The target was a histidine kinase from Megasphaera.

Target sequence: MNTKAEKFKAYIDKVDPKAFTVNEMKDDERHSVAFQSGIEVKGQRLPFLVLIDDSIYVMLRIFVATGVVNDGNKAAIYDFINQGNKEYKVFKFYISDNGDIVLDICLPATDDAFDPQLVDAMIRQVAYPYLNDNLTSILEKV

Starting nanobody, numbered sequentially along the chain: DVQLQASGGGSVQAGGSLRLSCVASQNISRFIVLGWYRQVPGSQRERVALIYDDKTKYAGSVEGRFTISRDNAKNSIYLQMNNLKPEDSAVYYCRAVNRREYWGQGTQVTVSS

In silico complex, binder last:
């Protein structure tokens, strides 16, 4: 398990050991670890990942909606998520090739600078409040 | 995993009324947005009516004539269509949305002049 993933695992084991399912990717050159969970928003459990490897990046990924974007709705959805990207410094809010609506938050950190509490703060203090306030507005455009 | 069963379509003269029903296989309170769409052959599906939270929205062409409603106890979504016009003829589909979307099979509405 890579150094940042070990730090995150130790943090999770202390504060909420059941919060994630940990999947260490074998044969990966960057020793990638996926921490799998969900975020409860408006009665929905949205799938959520923390992706950690040997690079200087930690990626938080929230699957907001799956397979819902098409030619008829994409313009309205692009406009809405573009405003989210403009308002939030850390958002990479996008539509995947499969028509999924995905919210990524990338945290640059070296091994020594990595702070697991910052990951937790991005989830609880940024992503959750944004989605709680905006999920209905997103989905009514779908 | 979620099934929506649409019914209530049929043939009616212009000026008439129909009530469409859509019954879900699961509790509809689990969905964030519920709606009705319609499609004529060769065109994309168009939004007709939405209901979410305490709000409703309608396409301009049906506003004042159509009313969307829901009954959580019956797991049902309704579309009351009054003063029907020939241009309202289409297949009508109900839709339920949370982090995924689910569609009914459609019910045909035909309005004769």
């Amino acid at each position: 398990m890579n150094t940042k993933a070990e730090k995150f695992k130790a943090y999770i084991d202390k504060v909420d050991p059941k919060a994630f399912t940990v999947n260490e990717m074998k044969d990966d050159e960057r020793h990638s670890v996926a921490f799998q969970s969900g975020i409860e928003v408006k009665g929905q459990r949205l799938p959520f990942l923390v992706l950690i490897d040997d690079s200087i990046y930690v990626m938080l990924r929230i699957f907001v909606a799956t397979g819902v974007v098409n030619d008829g709705n994409k313009a309205a959805i692009y406009d809405f998520i573009n405003q989210g990207n403009k308002e939030y410094k850390v958002f990479k809010f996008y539509i995947s090739d499969n028509g999924d609506i995905v919210l990524d938050i990338c945290l640059p950190a070296t091994d020594d600078a990595f702070d697991p509490q910052l990951v937790d703060a991005m989830i609880r203090q940024v992503a959750y409040p944004y989605l709680n306030d905006n999920l209905t507005s997103i989905l009514e455009k779908v | 995993d979620v099934q929506l069963q649409a019914s209530g379509g049929g043939s009616v003269q212009a000026g008439g009324s129909l009530r469409l029903s859509c019954v879900a296989s699961q509790n509809i309170s689990r969905f964030i947005v519920l709606g009705w769409y319609r499609q004529v052959p060769g065109s994309q599906r168009e939004r007709v009516a939405l209901i979410y939270d305490d709000k409703t929205k309608y396409a301009g062409s049906v506003e004042g004539r159509f009313t969307i409603s829901r009954d959580n106890a019956k797991n049902s979504i309704y579309l009351q269509m009054n003063n029907l016009k020939p241009e309202d003829s289409a297949v009508y589909y109900c839709r339920a949305v949370n982090r995924r979307e689910y569609w009914g099979q459609g019910t045909q509405v035909t309005v004769s002049s």

Every structure and binding outcome here was computed, and none was measured.

## Mutant 1: positions 53 and 97

Asp53→His/Val97→Phe changed a CDR2 residue that grazed target Lys42 and Thr136 and a CDR3 residue that rested on target Leu139. With these mutations, the binder's predicted hold loosened greatly, and the starting design remained the baseline. The mutant could not be placed reliably on the target. Phenylalanine may have been too large for the space beside Leu139, although neither mutation was tried alone.

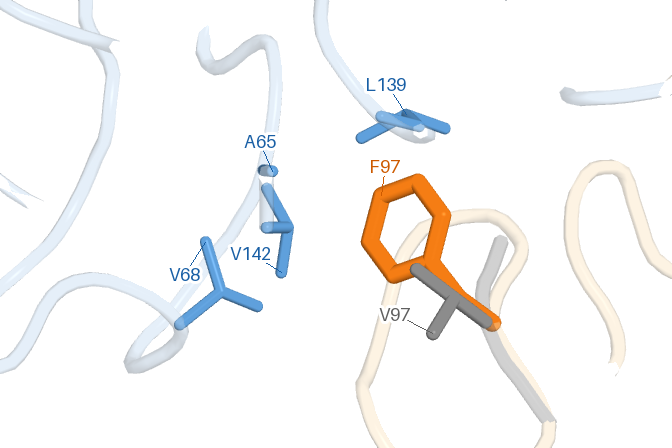
Val97→Phe overlaid on the baseline pose, with the old side chain gray, the new one orange, and target Ala65, Val68, Leu139 and Val142 blue. The close-ups each come from a single predicted structure, whose polar contacts are dashed; some don't hold up in repeat predictions, and the text doesn't count them.

## Mutant 2: positions 52 and 99

Tyr52→Leu/Arg99→Pro replaced a CDR2 tyrosine lying against target Thr136 and Glu140, and a CDR3 arginine that touched target Leu46 and Pro47 and hydrogen-bonded to Thr66. When the binder carried both, its computed affinity fell sharply. Leu52 added a contact with target Leu139, but Pro99 kept only Leu46 and the backbone bond to Thr66, and CDR1 lost contacts too. Those losses probably outweighed the gains.

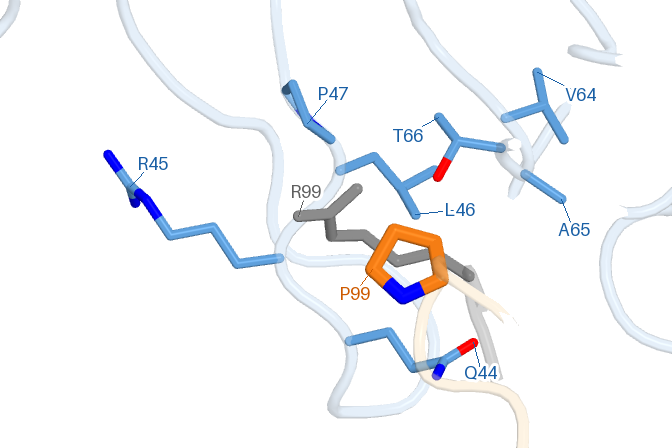
Arg99→Pro near target Leu46, Pro47 and Thr66.

## Mutant 3: positions 99 and 101

Arg99→Gln/Glu101→Gln altered the same arginine and a CDR3 glutamate that leaned on target Val68. The prediction was a probable improvement, and this mutant became the baseline. Gln99 preserved the arginine's contacts, reached target Ala65 and hydrogen-bonded to the backbone of Phe63, while Gln101 bonded to the backbone of target Gly67. Amides pair well with exposed backbone, so either glutamine could have contributed.

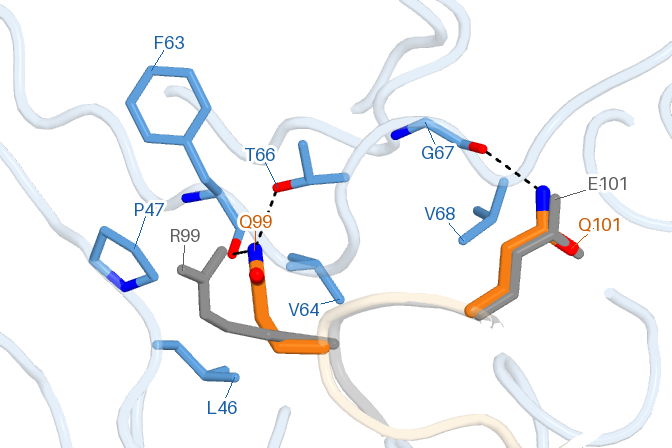
Arg99→Gln/Glu101→Gln with target Phe63, Thr66, Gly67 and Val68.

## Mutant 4: positions 32 and 55

Ile32→Leu/Lys55→Ser changed a CDR1 residue nestled among target Gln44, Leu135, Thr136 and Leu139, and a CDR2 lysine with no lasting target contact. With this pair, the modelled grip weakened, and the baseline stood. Leu32 no longer touched target Thr136, and Ser55 found no steady partner. Isoleucine's branching may have fitted the target helix better.

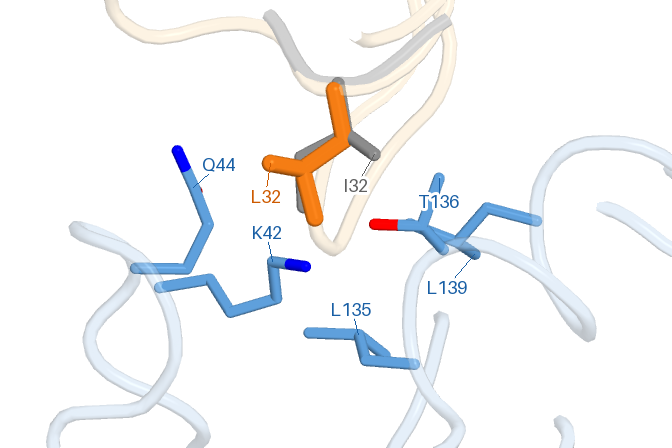
Ile32→Leu among target Gln44, Leu135, Thr136 and Leu139.

## Mutant 5: positions 53 and 98

Before Asp53→Gln/Asn98→His, the aspartate only brushed target Thr136, and the CDR3 asparagine lay against target Gln44. Once the binder carried the mutations, its expected affinity dropped steeply. No dependable bound structure emerged, so contacts could not explain the result.

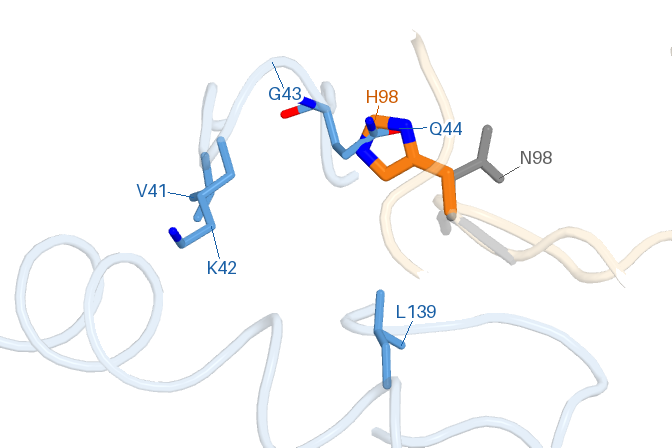
Asn98→His overlaid on the baseline pose near target Lys42, Gly43 and Gln44.

## Mutant 6: positions 30 and 101

Arg30→Asn/Gln101→Pro replaced a CDR1 residue whose backbone bonded to target Gln44, and the glutamine that engaged target Gly67 and Val68. A severe impairment was predicted. Asn30 retained the backbone bond, while Pro101 stayed against Val68 but lost the bond to Gly67. That loss alone seemed too small an explanation, and proline's rigid backbone may also have strained CDR3.

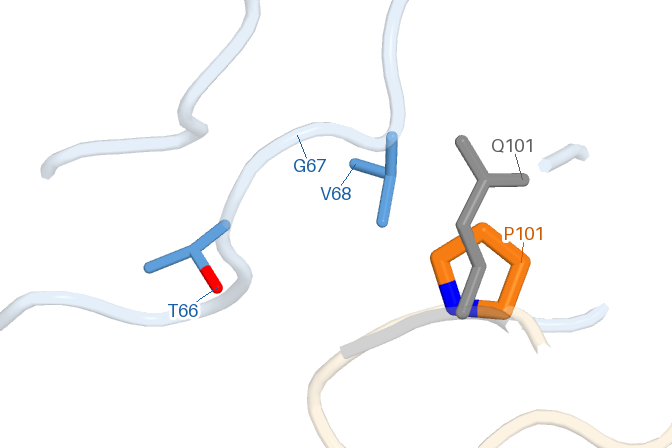
Gln101→Pro beside target Thr66, Gly67 and Val68.

## Mutant 7: positions 99 and 101

Gln99→Asn/Gln101→Val shortened the two glutamines that reached the target backbone at Phe63 and Gly67. With these mutations, the computed hold loosened. Asn99 kept only its backbone bond to target Thr66, and Val101 touched only target Val68. Binder Tyr37 and Leu50 also lost contacts. Asparagine has the same amide as glutamine, which suggested that reach mattered at position 99.

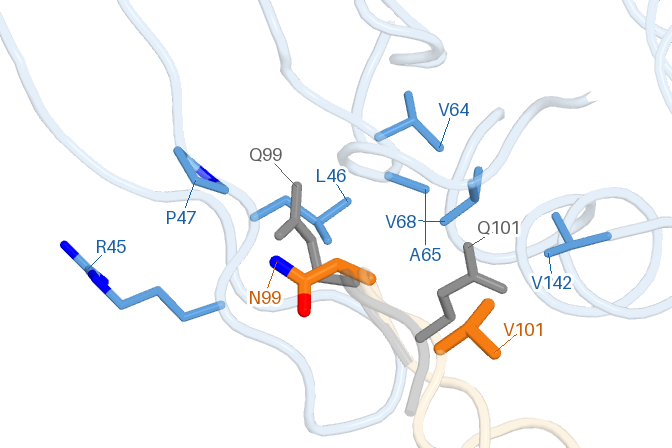
Gln99→Asn/Gln101→Val with target Leu46, Pro47, Val68 and Val142.

## Mutant 8: positions 95 and 99

Arg95→Tyr/Gln99→Leu removed a CDR3 arginine that touched target Val142 and bonded to its backbone, along with the glutamine that bonded to target Phe63 and Thr66. In a binder carrying both, predicted affinity fell far below the baseline. Tyr95 scarcely reached Val142, and Leu99 retained only target Pro47 and the backbone bond to Thr66. Losing side-chain hydrogen bonds at both sites was the likely cost.

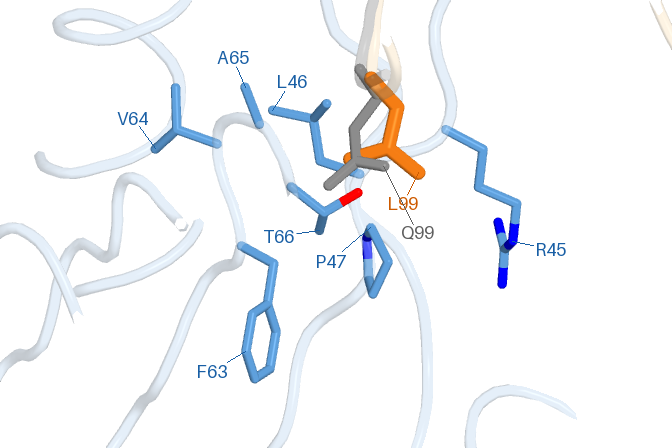
Gln99→Leu near target Pro47, Phe63 and Thr66.

## Mutant 9: positions 57 and 100

Lys57→Tyr/Arg100→Thr exchanged a CDR2 lysine, salt-bridged to target Glu140, and a CDR3 arginine that skimmed target Thr66 and Val68. The modelled effect was a large impairment. Thr100 gained a bond to the backbone of Thr66, but Tyr57 made no stable contact, and binder Arg47 lost its bond to the backbone of Glu140. Weaker polar support around that glutamate probably dominated.

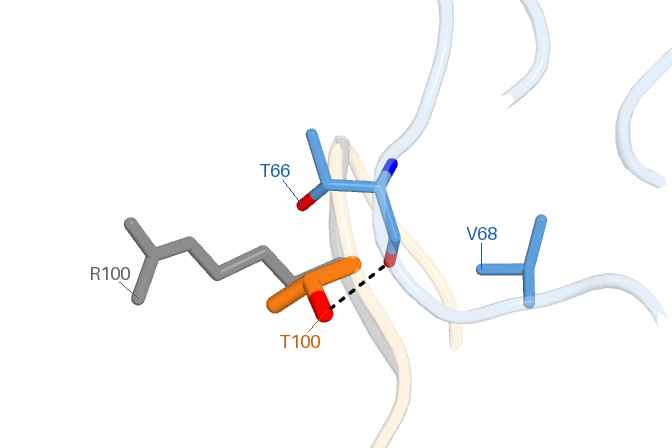
Arg100→Thr beside target Thr66 and Val68.

## Mutant 10: positions 32 and 98

Ile32→Tyr/Asn98→Tyr changed two residues that touched target Gln44, with the isoleucine also resting on the target helix. With both tyrosines, the expected hold slackened drastically. No trustworthy pose was found, possibly because two aromatic rings crowded the area around Gln44.

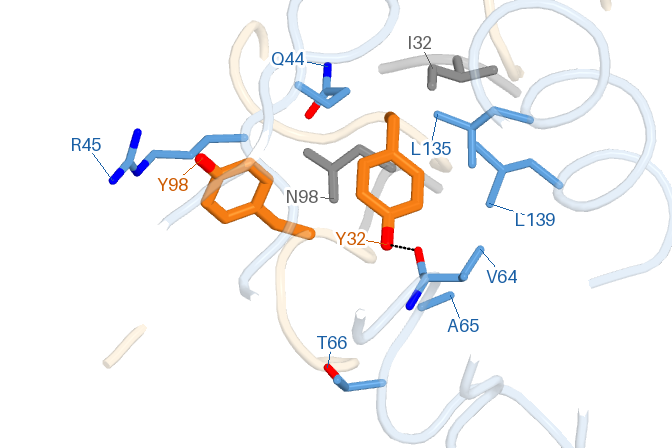
Ile32→Tyr/Asn98→Tyr with target Gln44, Leu135 and Leu139.

## Mutant 11: positions 33 and 97

Val33→Tyr/Val97→Trp replaced two valines that met target Leu139, of which Val33 in CDR1 also touched target Glu140. When the binder carried this pair, its modelled affinity plunged. Its position on the target was uncertain, but the compact valines may have allowed a close approach to the helix that large rings prevented.

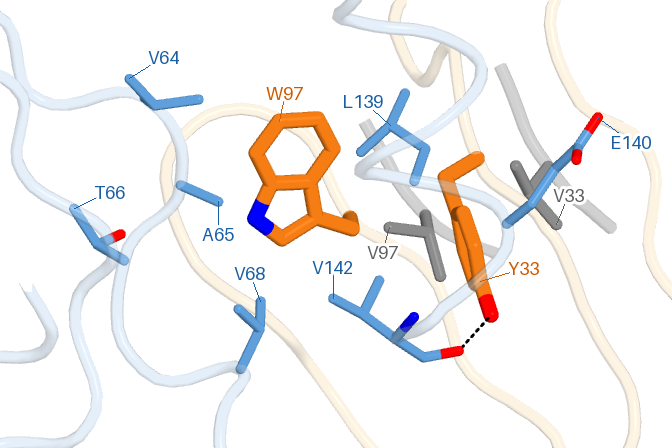
Val33→Tyr/Val97→Trp near target Val68, Leu139, Glu140 and Val142.

## Mutant 12: positions 32 and 95

Ile32→Tyr/Arg95→Tyr altered the isoleucine between target Gln44 and Leu139 and the arginine bonded to target Val142. The calculation pointed to a major impairment and gave no reliable complex. Tyr95 had still permitted a pose in mutant 8, whereas neither mutant containing Tyr32 had one, which cast suspicion on bulk at position 32.

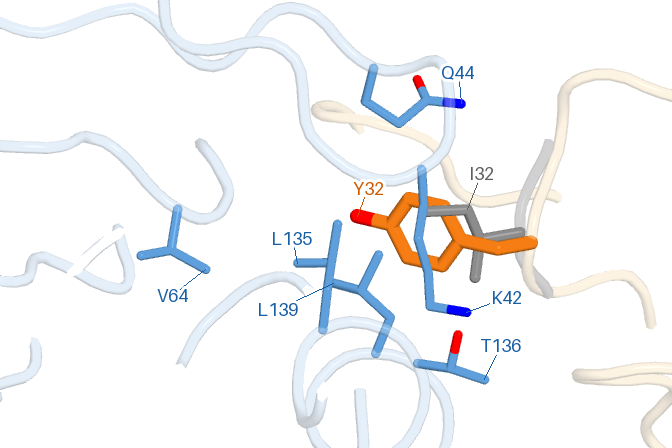
Ile32→Tyr overlaid on the baseline pose among target Gln44, Leu135, Thr136 and Leu139.

## Mutant 13: positions 52 and 98

Tyr52→Asn/Asn98→Leu changed the tyrosine covering target Thr136 and Glu140 and the asparagine beside target Gln44. With these mutations, the predicted grip became much weaker. The binder could not be positioned with confidence, leaving both the cause and the responsible mutation unresolved.

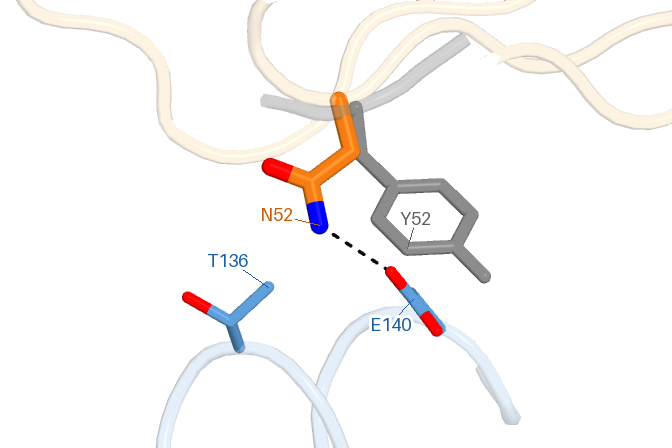
Tyr52→Asn beside target Thr136 and Glu140.

## Mutant 14: positions 52 and 55

Tyr52→Ser/Lys55→Ser replaced the same tyrosine and the nearby lysine that lacked a steady target partner. When the binder carried both serines, its computed affinity rose, and this mutant became the baseline. Each serine hydrogen-bonded to target Glu140, while binder Asp54 settled against target Thr136 and binder Arg100 against target Thr66. Ser55 had made no such bond in mutant 4, so removing the tyrosine ring may have given both small hydroxyl groups access to the carboxylate.

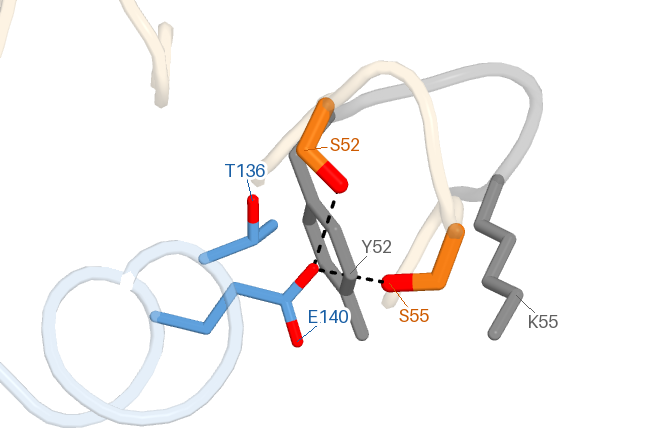
Tyr52→Ser/Lys55→Ser with target Thr136 and Glu140.

## Mutant 15: positions 98 and 99

Asn98→His/Gln99→Trp changed the asparagine against target Gln44 and the glutamine bonded to target Phe63 and Thr66. A large setback was predicted. His98 gained a hydrogen bond to Gln44, and Trp99 still lay on target Leu46 and Pro47, but the side-chain bonds to Phe63 and Thr66 disappeared. Binder Asp54 also came close to the like charge of target Glu140. Packing apparently could not replace the lost polar contacts.

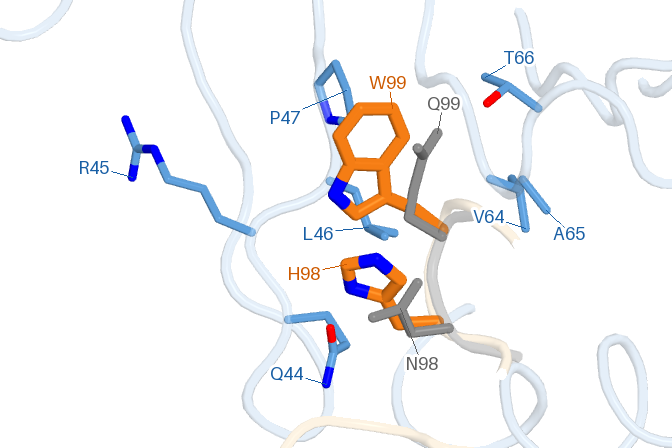
Asn98→His/Gln99→Trp near target Gln44, Leu46, Pro47 and Thr66.

## Mutant 16: positions 99 and 101

Gln99→Arg/Gln101→Ile replaced the glutamines bonded to the target backbone at Phe63 and Gly67, restoring the original residue at 99. With this pair, the modelled hold tightened, and the mutant became the baseline. Arg99 maintained the bonds to target Phe63 and Thr66. Ile101 gave up Gly67 but spanned target Val68 and Val142, while binder Ile32, Tyr37 and Arg95 each lost a contact. Hydrophobic bridging of the two target valines, which Val101 had not achieved, may have outweighed those losses.

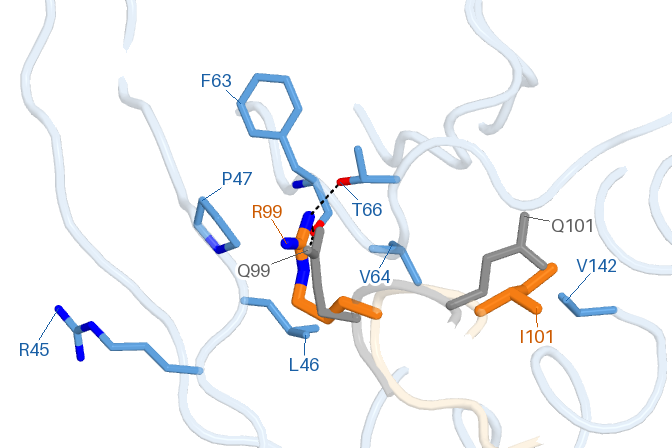
Gln99→Arg/Gln101→Ile with target Leu46, Phe63, Thr66 and Val142.

## Mutant 17: positions 33 and 99

Val33→Phe/Arg99→Glu altered the valine against target Leu139 and Glu140 and the arginine bonded to target Phe63 and Thr66. Once the binder carried them, its expected affinity fell steeply, and the baseline was kept. No credible pose resulted. Phenylalanine may have crowded the helix, and a charged glutamate side chain could not have donated a hydrogen bond to a backbone carbonyl.

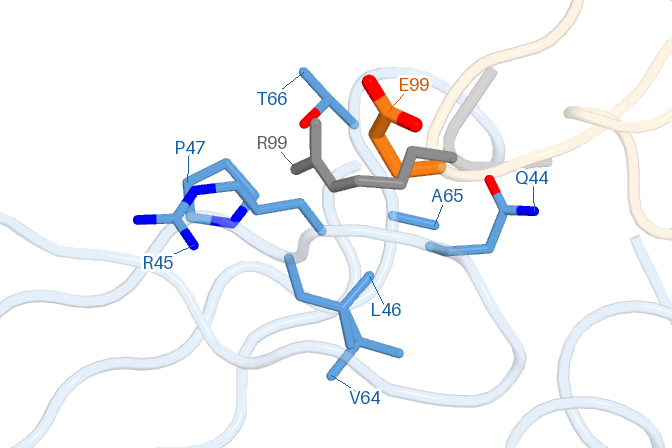
Arg99→Glu near target Leu46, Pro47 and Thr66.

## What the predictions favored

The best design was mutant 16, predicted to bind far better than the start and modelled with a confident interface. It combined the changes from mutants 3, 14 and 16, for a net difference of Tyr52→Ser/Lys55→Ser/Glu101→Ile.

Final sequence: DVQLQASGGGSVQAGGSLRLSCVASQNISRFIVLGWYRQVPGSQRERVALISDDSTKYAGSVEGRFTISRDNAKNSIYLQMNNLKPEDSAVYYCRAVNRRIYWGQGTQVTVSS

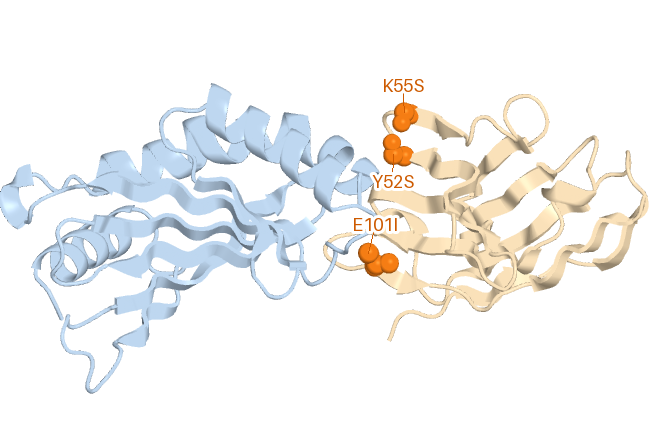
The final complex, with the target pale blue, the binder pale orange and the side chains that differ from the start shown as orange spheres.

Mutations always came in pairs, so preferences at single positions remained inferences. Around target Glu140, the predictions favored small hydrogen-bond donors at binder positions 52 and 55 together, a salt bridge from Lys57, and a bond to the target backbone from framework Arg47. Against target Leu139, they favored the binder's compact, branched Ile32, Val33 and Val97.

In CDR3, position 99 did best with a long, flexible donor, arginine or glutamine, that could lie across target Leu46 and Pro47 and bond to Phe63 and Thr66. Isoleucine at 101 suited the space between target Val68 and Val142, and binder Arg95 held the backbone of Val142. That valine ended the modelled chain, so its surroundings could differ if the full protein is longer.

The predictions disfavored mutants with aromatic rings at binder positions 32, 33 or 97, proline at 99 or 101, or short, acidic or hydrophobic side chains at 99. Every mutant that replaced Asp53, Lys57, Arg95 or Asn98 was also predicted to bind much more weakly, although contacts offered no clear reason at 53 or 98.